# Mutating a nanobody against an anti-sigma B factor antagonist

The target is the anti-sigma B factor antagonist from Sanguibacter: MGNAEVGAFALDDKNESRWILTGEIDISVHEKFREVWSVDRRSATPVDVDMSDVTFIDSSGLRILYDARRATPEDEVPTLTNVPERVRWIIDVTGLTEMFRLVPAAPES

The starting nanobody, numbered sequentially along its chain, is: DVQLQASGGGSVQAGGSLRLSCVASQNLDDFFVMGWYRQVPGSQRERVALIAFDYKSYAGSVEGRFTISRDNAKNSIYLQMNNLKPEDSAVYYCRAWDNRFYWGQGTQVTVSS

Modelled complex:
Amino acid sequence: MGNAEVGAFALDDKNESRWILTGEIDISVHEKFREVWSVDRRSATPVDVDMSDVTFIDSSGLRILYDARRATPEDEVPTLTNVPERVRWIIDVTGLTEMFRLVPAAPES
Amino acid sequence: DVQLQASGGGSVQAGGSLRLSCVASQNLDDFFVMGWYRQVPGSQRERVALIAFDYKSYAGSVEGRFTISRDNAKNSIYLQMNNLKPEDSAVYYCRAWDNRFYWGQGTQVTVSS
């Protein structure tokens, strides 16, 4: 029963280019994300994804990170902040390292 | 269970072209990332090209000569290989990832000078 780490997606109320992921990031979180961020919506600045409270992510959850890339201005890449080791490993072994900027110790803004 | 079947290898002279195909047993949108790897005997498999939805990435040695693409209607990804060189000779493998890796069987590409 993985209910102790309920997954969530939110926009920072002061900066909608900052995306906040919490808990177990799976298909249910991707569905919530899509209700908040439409597929054609773009960010005026590079998206910063705060992952400091992420405990798990699967391929459905990783699609949110892909959408951060799509939402980010064309000549820039999104930032993943406080990336869990599991997520970092997945990005490395799948070969998608250039898709993101990984920032290890990102405090809350 | 995921099945990937690579085909299209063969022998060509330097400067020639080949098109590799990899057919998946399910819709390509089920995978986060797919791609092509290659291996020569005695070496590790090396990344050639990747595709994740609209995102594409290439190894430096093939950029400008190889193009990865996909056709969701045929559950297939392709690798168009132009201006082939002898150093492109290898066994080429299709790979997909959705929480775990899936590999196709290899297809041999041989480029003669």

All structures and binding effects described here are computed predictions, and none has been measured.

## 1. What does N99Y do in CDR3?

N99Y scores below the starting design. Asparagine hydrogen-bonds to the side chain and backbone of target S59, whereas tyrosine turns to target I57, D58 and R86. Binder R95 also loses its bonds to the backbone of target V93 and T94. The ring's new contacts apparently cannot replace these polar anchors.

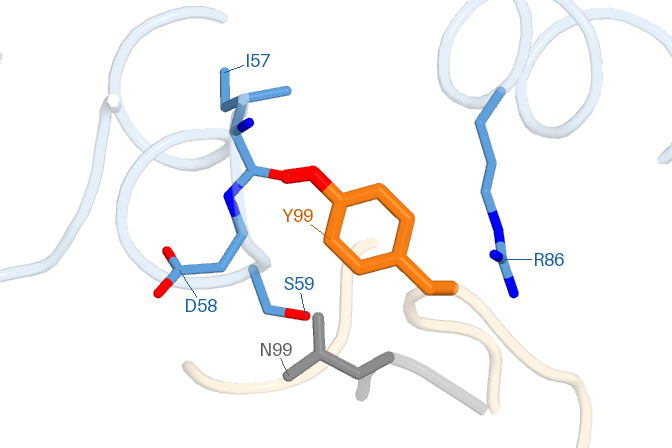
N99Y near target I57, D58, S59 and R86, with the old side chain gray, the new one orange and target residues blue. Dashes in these pictures mark polar contacts in a single prediction; the text follows the consensus of the predictions, so the two can differ.

## 2. How does Y55E fare in CDR2?

The predicted effect of Y55E is negative. Tyrosine lies against target L96 and M99. Glutamate keeps M99 and forms a salt bridge with target R69, but leaves L96. Covering this hydrophobic patch may be worth more than pairing charges.

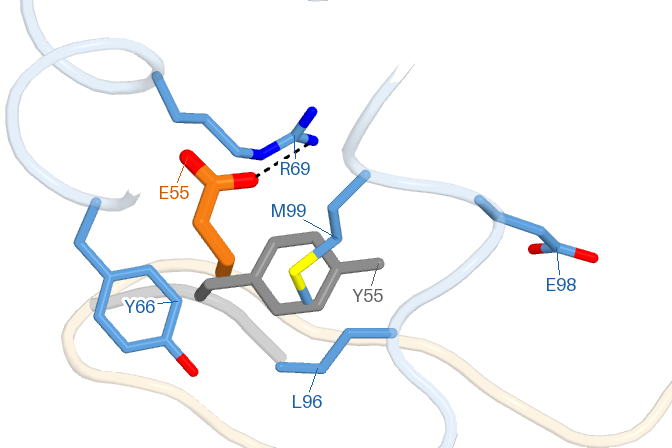
Y55E among target Y66, R69, L96 and M99.

## 3. What happens with A52L/D98G?

A52L/D98G comes out behind in the prediction. In CDR2, alanine only grazes target Y66, while leucine rests against Y66, L96 and M99. In CDR3, glycine gives up the aspartate's hydrogen bond to target S59. That loss is a plausible cost, though this mutant cannot separate the two mutations.

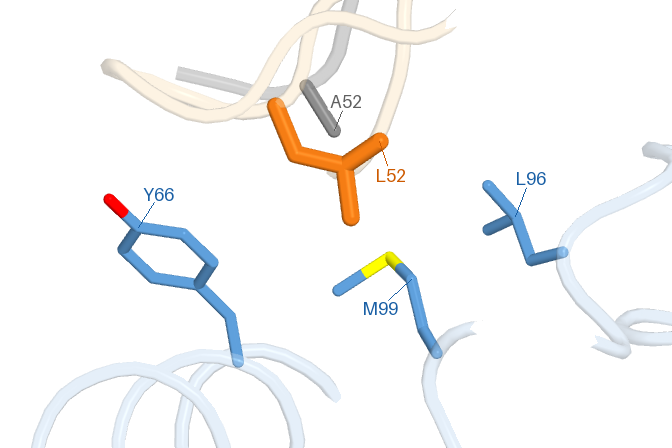
A52L beside target Y66, L96 and M99.

## 4. What about A52I?

A52I is a better predicted binder and becomes the running best. Isoleucine meets target Y66 and L96, probably filling hydrophobic space that alanine leaves empty. Binder V33 and Y55 lose contact with L96, while framework R47 gains a salt bridge to target E98.

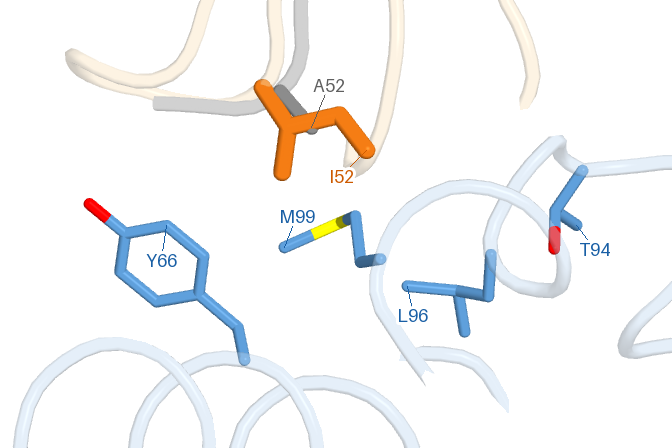
A52I beside target Y66, T94, L96 and M99.

## 5. What follows from N99G?

N99G scores below the running best. Glycine has no lasting contact with the target, so the asparagine's hydrogen bonds to target S59 disappear, as does the one from binder D98. The asparagine seems to help hold this stretch of CDR3 in place.

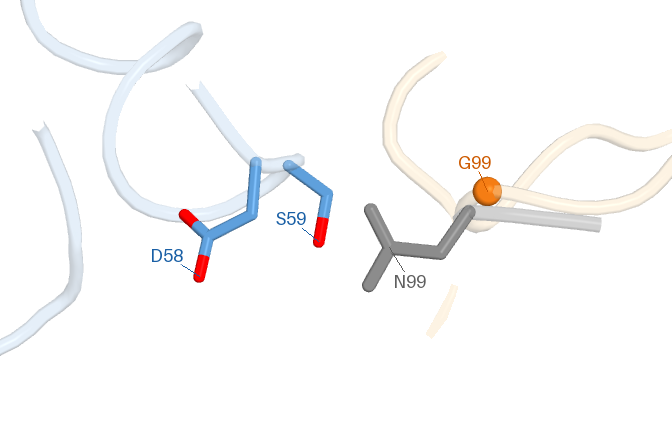
N99G near target D58 and S59.

## 6. How does F101W change the prediction?

F101W comes out far behind. Phenylalanine in this CDR3 position touches target V93, while tryptophan shifts to T94. Elsewhere, binder F32 loses target R63 and Y66, and the R47 salt bridge breaks. Such distant changes suggest that the larger ring disturbs how the whole nanobody sits.

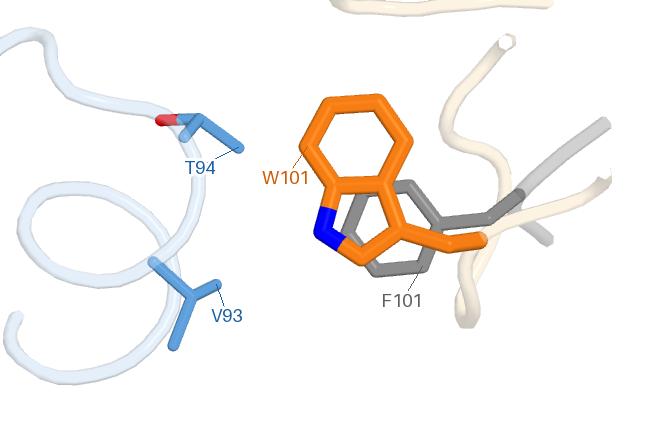
F101W beside target V93 and T94.

## 7. What does I52L do?

I52L scores level with the running best, so isoleucine stays. Leucine keeps target Y66 and L96 and adds M99, while binder F32 loses Y66. Either branched side chain appears to suit this spot, which points to D98G as the likely liability in mutant 3.

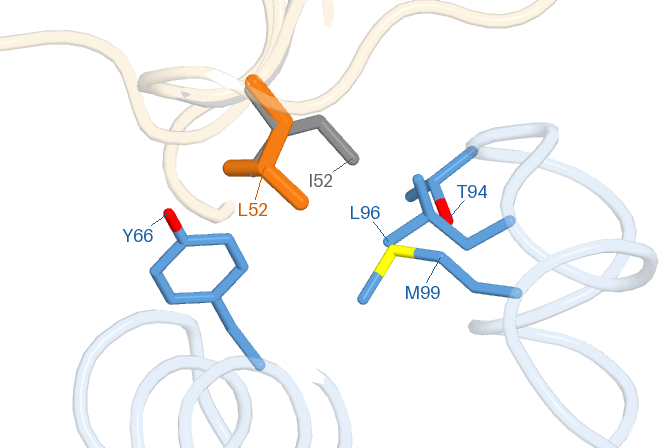
I52L beside target Y66, T94, L96 and M99.

## 8. What is the effect of W97Y/D98S in CDR3?

W97Y/D98S is a much poorer predicted binder. Tryptophan spans target S59, L62, I90 and T94, but tyrosine reaches only I90 and T94. Serine fails to keep the aspartate's hydrogen bond to S59, and binder N99 loses its bond to that residue's backbone. A loosened hold on S59 may explain the drop, but neither mutation can be singled out.

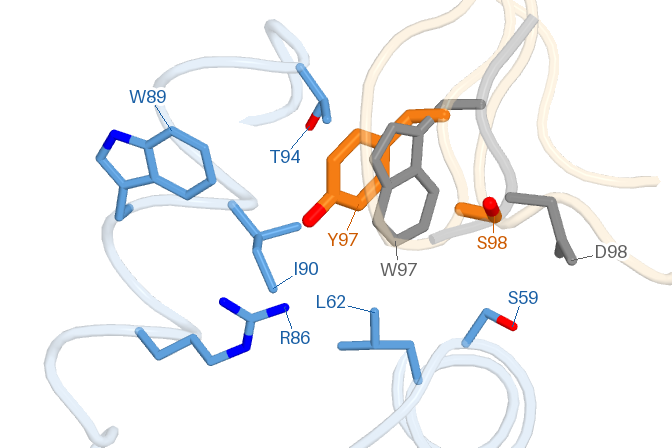
W97Y/D98S with target S59, L62, I90 and T94 among the residues around them.

## 9. Where does L50M land?

The predicted effect of L50M is neutral, and leucine stays. This CDR2 residue sits against G95, in a target loop. Methionine keeps that contact and extends to target T94, with no evident benefit.

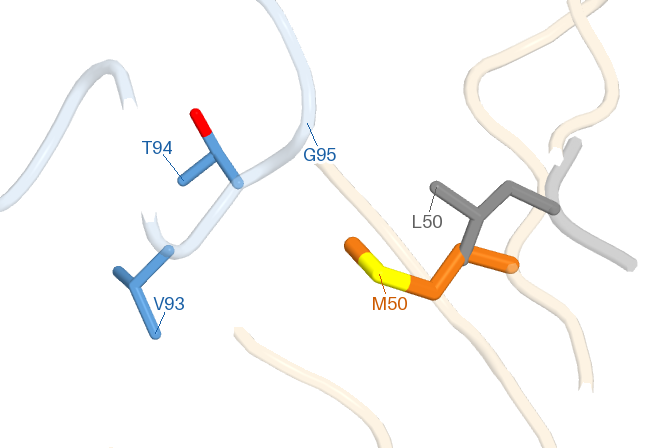
L50M near target V93, T94 and G95.

## 10. How does Y55D compare?

Y55D scores below the running best. Aspartate trades the tyrosine's contact with target M99 for a hydrogen bond to Y66 and a salt bridge with R69. Binder R47 and S57 also lose their links to target E98. As with glutamate, reaching R69 does not seem to repay removing the ring.

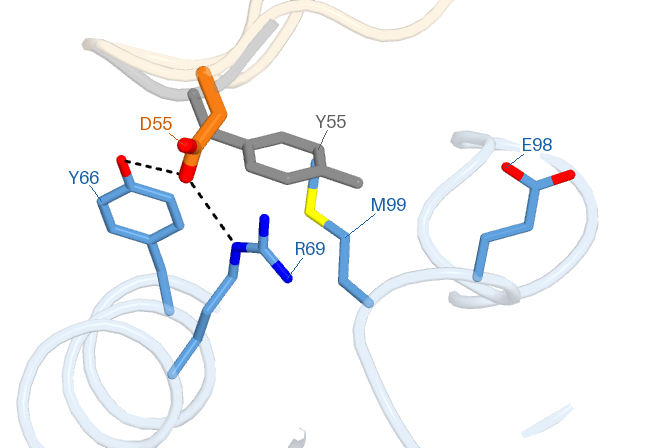
Y55D among target Y66, R69, E98 and M99.

## 11. What does F31M do in CDR1?

F31M comes out about even in the prediction and is not kept. Both side chains only brush target R63, so this position probably contributes little to the interface.

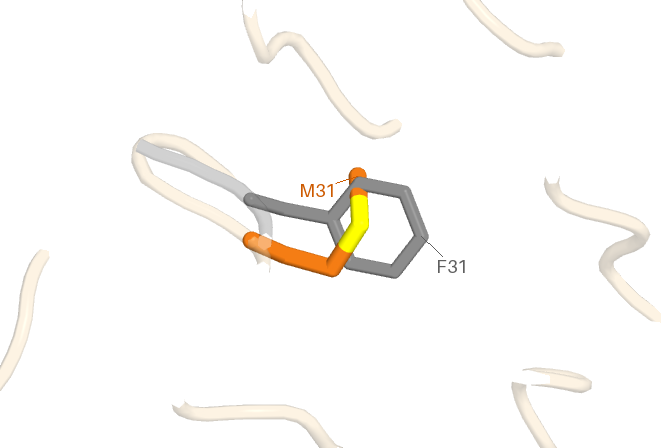
F31M, with no target residue close enough to be drawn.

## 12. What happens with L50F/F53H in CDR2?

L50F/F53H scores about the same as the running best, which stands. Phenylalanine at 50 keeps target G95 and adds E98. Histidine at 53 keeps target Y66 but loses the old ring's contact with R63. The changes may offset each other, or each may matter little.

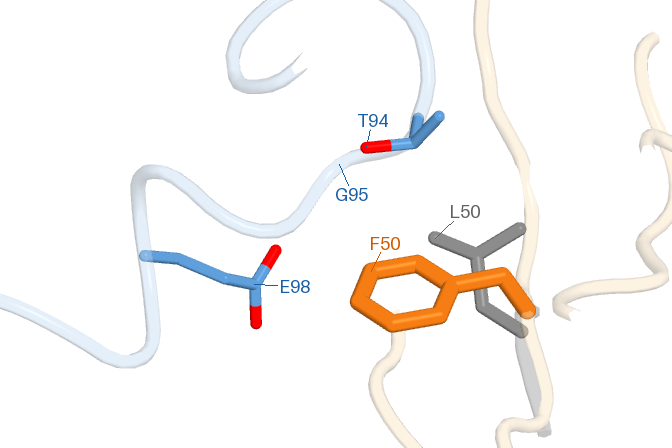
L50F near target T94, G95 and E98.

## 13. And with L50I/F53Y?

L50I/F53Y comes out ahead in the prediction, and both mutations join the running best. Isoleucine meets target G95 as leucine does. Tyrosine keeps a ring against target Y66 and now hydrogen-bonds to R63. Binder D98 gains a salt bridge to R63, while R47 loses its own to target E98. The polar contacts with R63 are a plausible source of the gain, although neither mutation is tested alone.

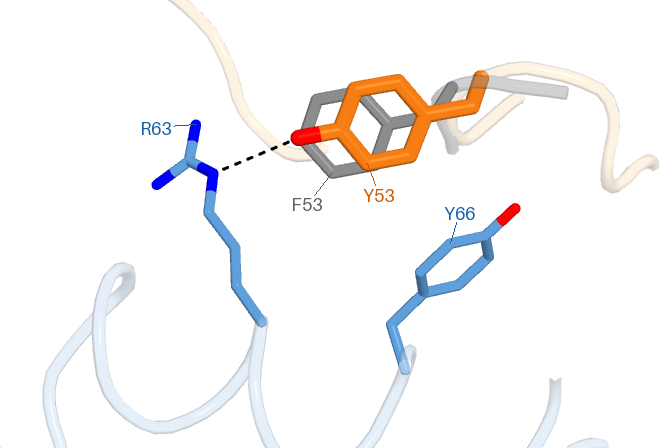
F53Y beside target R63 and Y66.

## 14. What does K56E do in CDR2?

K56E is an equally good predicted binder, and lysine stays. Neither side chain makes a stable contact with the target. The salt bridge from binder R47 to target E98 returns without a benefit, suggesting that it counts for little.

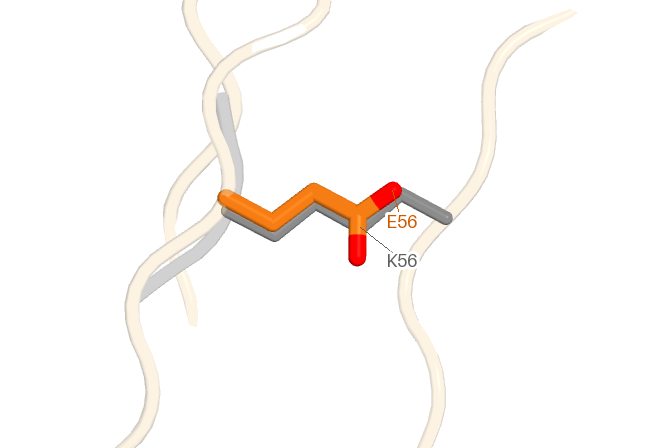
K56E, with no target residue near enough to appear.

## 15. How does F32V fare in CDR1?

F32V scores level with the running best and is not adopted here. Phenylalanine touches target L62, R63, Y66 and L96. Valine keeps L62 and R63, gives up the others and picks up S59. Binder D29 gains a backbone hydrogen bond to R63 as D98 loses its salt bridge, so gains and losses may balance.

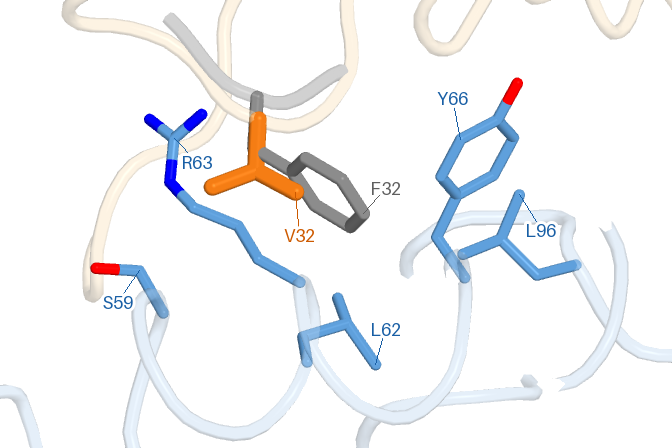
F32V among target S59, L62, R63, Y66 and L96.

## 16. What comes of Y55E/N99S?

The predicted effect of Y55E/N99S is negative. Glutamate leaves target M99 for Y66 and a salt bridge with R69. Serine preserves the asparagine's hydrogen bonds to target S59, though it fits less snugly. The earlier results with acids at 55 make Y55E the likelier cause, without clearing N99S.

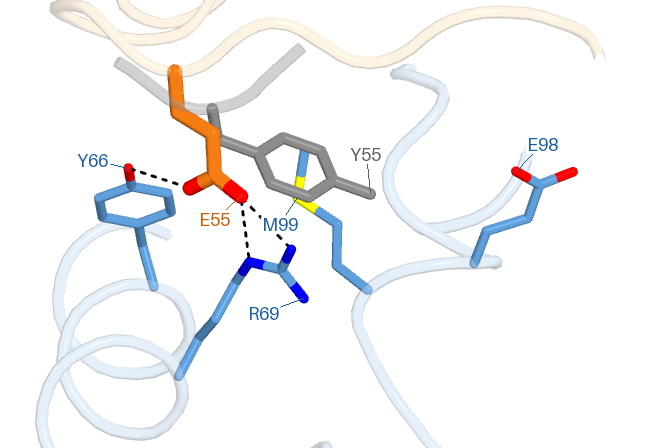
Y55E among target Y66, R69, E98 and M99.

## 17. What does F32Y do?

F32Y scores far below the running best. Phenylalanine nestles among target L62, R63, Y66 and L96, but tyrosine holds no consistent contact. Since the smaller valine is tolerated, the added hydroxyl may be too bulky or too polar for this largely hydrophobic site.

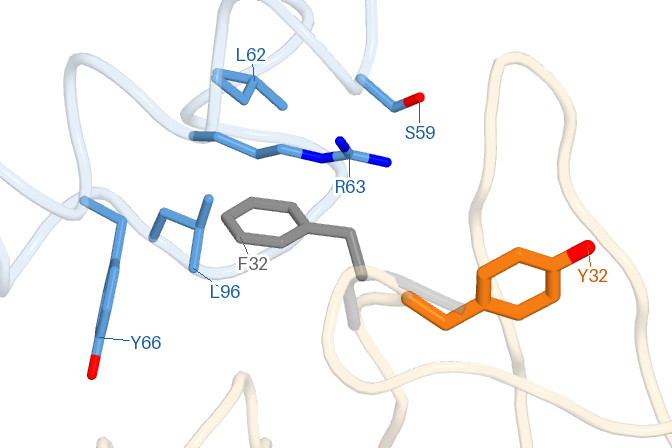
F32Y near target S59, L62, R63, Y66 and L96.

## 18. How does W97F/N99Q turn out?

W97F/N99Q comes out far behind in the prediction. Phenylalanine keeps target I90 and T94 but lacks the tryptophan's reach to S59 and L62. The longer glutamine leaves S59 to hydrogen-bond with target R86. Both mutations withdraw from S59, a plausible cost that cannot be divided between them.

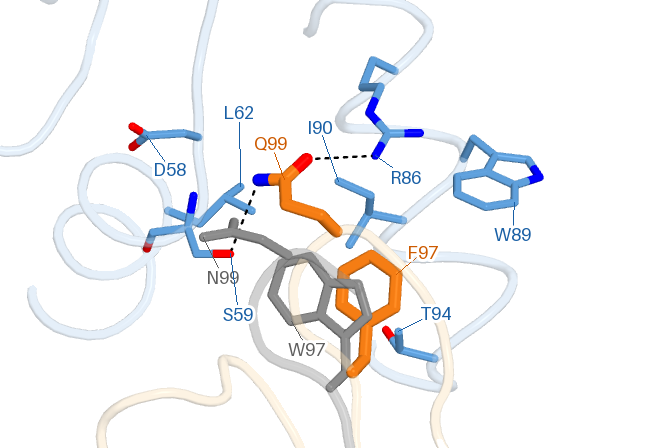
W97F/N99Q with target S59, L62, R86, I90 and T94 among the residues around them.

## 19. What is the effect of F32V/W97Y?

F32V/W97Y is a better predicted binder and becomes the running best. Valine again trades target Y66 and L96 for S59, keeping L62 and R63. Tyrosine retains the tryptophan's contacts with target L62 and T94 but drops S59 and I90. Binder D29 and N99 gain backbone hydrogen bonds to target R63 and S59, respectively.

F32V alone is neutral on this same design, so W97Y helps when valine is present. In mutant 8, alongside binder F32 and S98, the tyrosine misses L62. Its value probably depends on its neighbors.

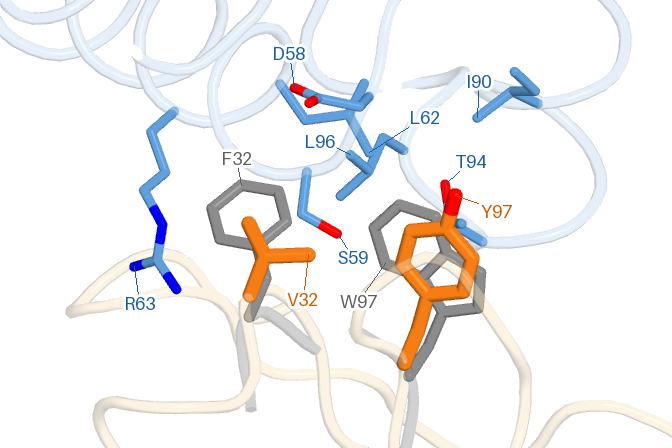
F32V/W97Y with target S59, L62, R63, T94 and L96 among the residues around them.

## What does this target want from a binder?

The best design overall carries F32V/L50I/A52I/F53Y/W97Y. It scores far above the start, and its interface is predicted with confidence.

Its sequence is: DVQLQASGGGSVQAGGSLRLSCVASQNLDDFVVMGWYRQVPGSQRERVAIIIYDYKSYAGSVEGRFTISRDNAKNSIYLQMNNLKPEDSAVYYCRAYDNRFYWGQGTQVTVSS

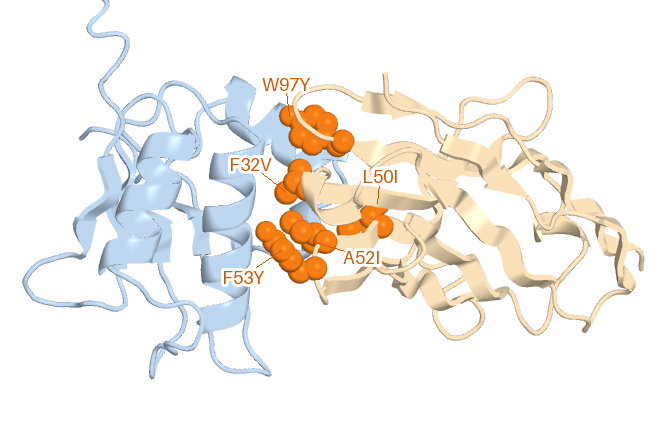
The final complex, with the target pale blue, the binder pale orange and side chains that differ from the start as orange spheres.

The predictions favor hydrophobic cover across the target's helices. Binder position 52 suits isoleucine or leucine against target Y66 and L96, and position 55 suits tyrosine against target M99. Valine at 32 with tyrosine at 97 is the preferred pairing around target L62, while phenylalanine at 101 covers target V93 and T94.

They also favor well-placed hydrogen bonds. Binder D98 and N99 hold target S59, Y53 and the backbone of D29 hold target R63, and R95 reaches the backbone of target V93. Binder positions 31 and 56 seem to matter little, and position 50 appears to accept several hydrophobic side chains.

The predictions argue against tyrosine at 32, tryptophan at 101, acids at 55, and changes at 98 or 99 that abandon target S59. A new salt bridge does not guarantee a predicted gain, and mutations at 32 and 97 are best judged together.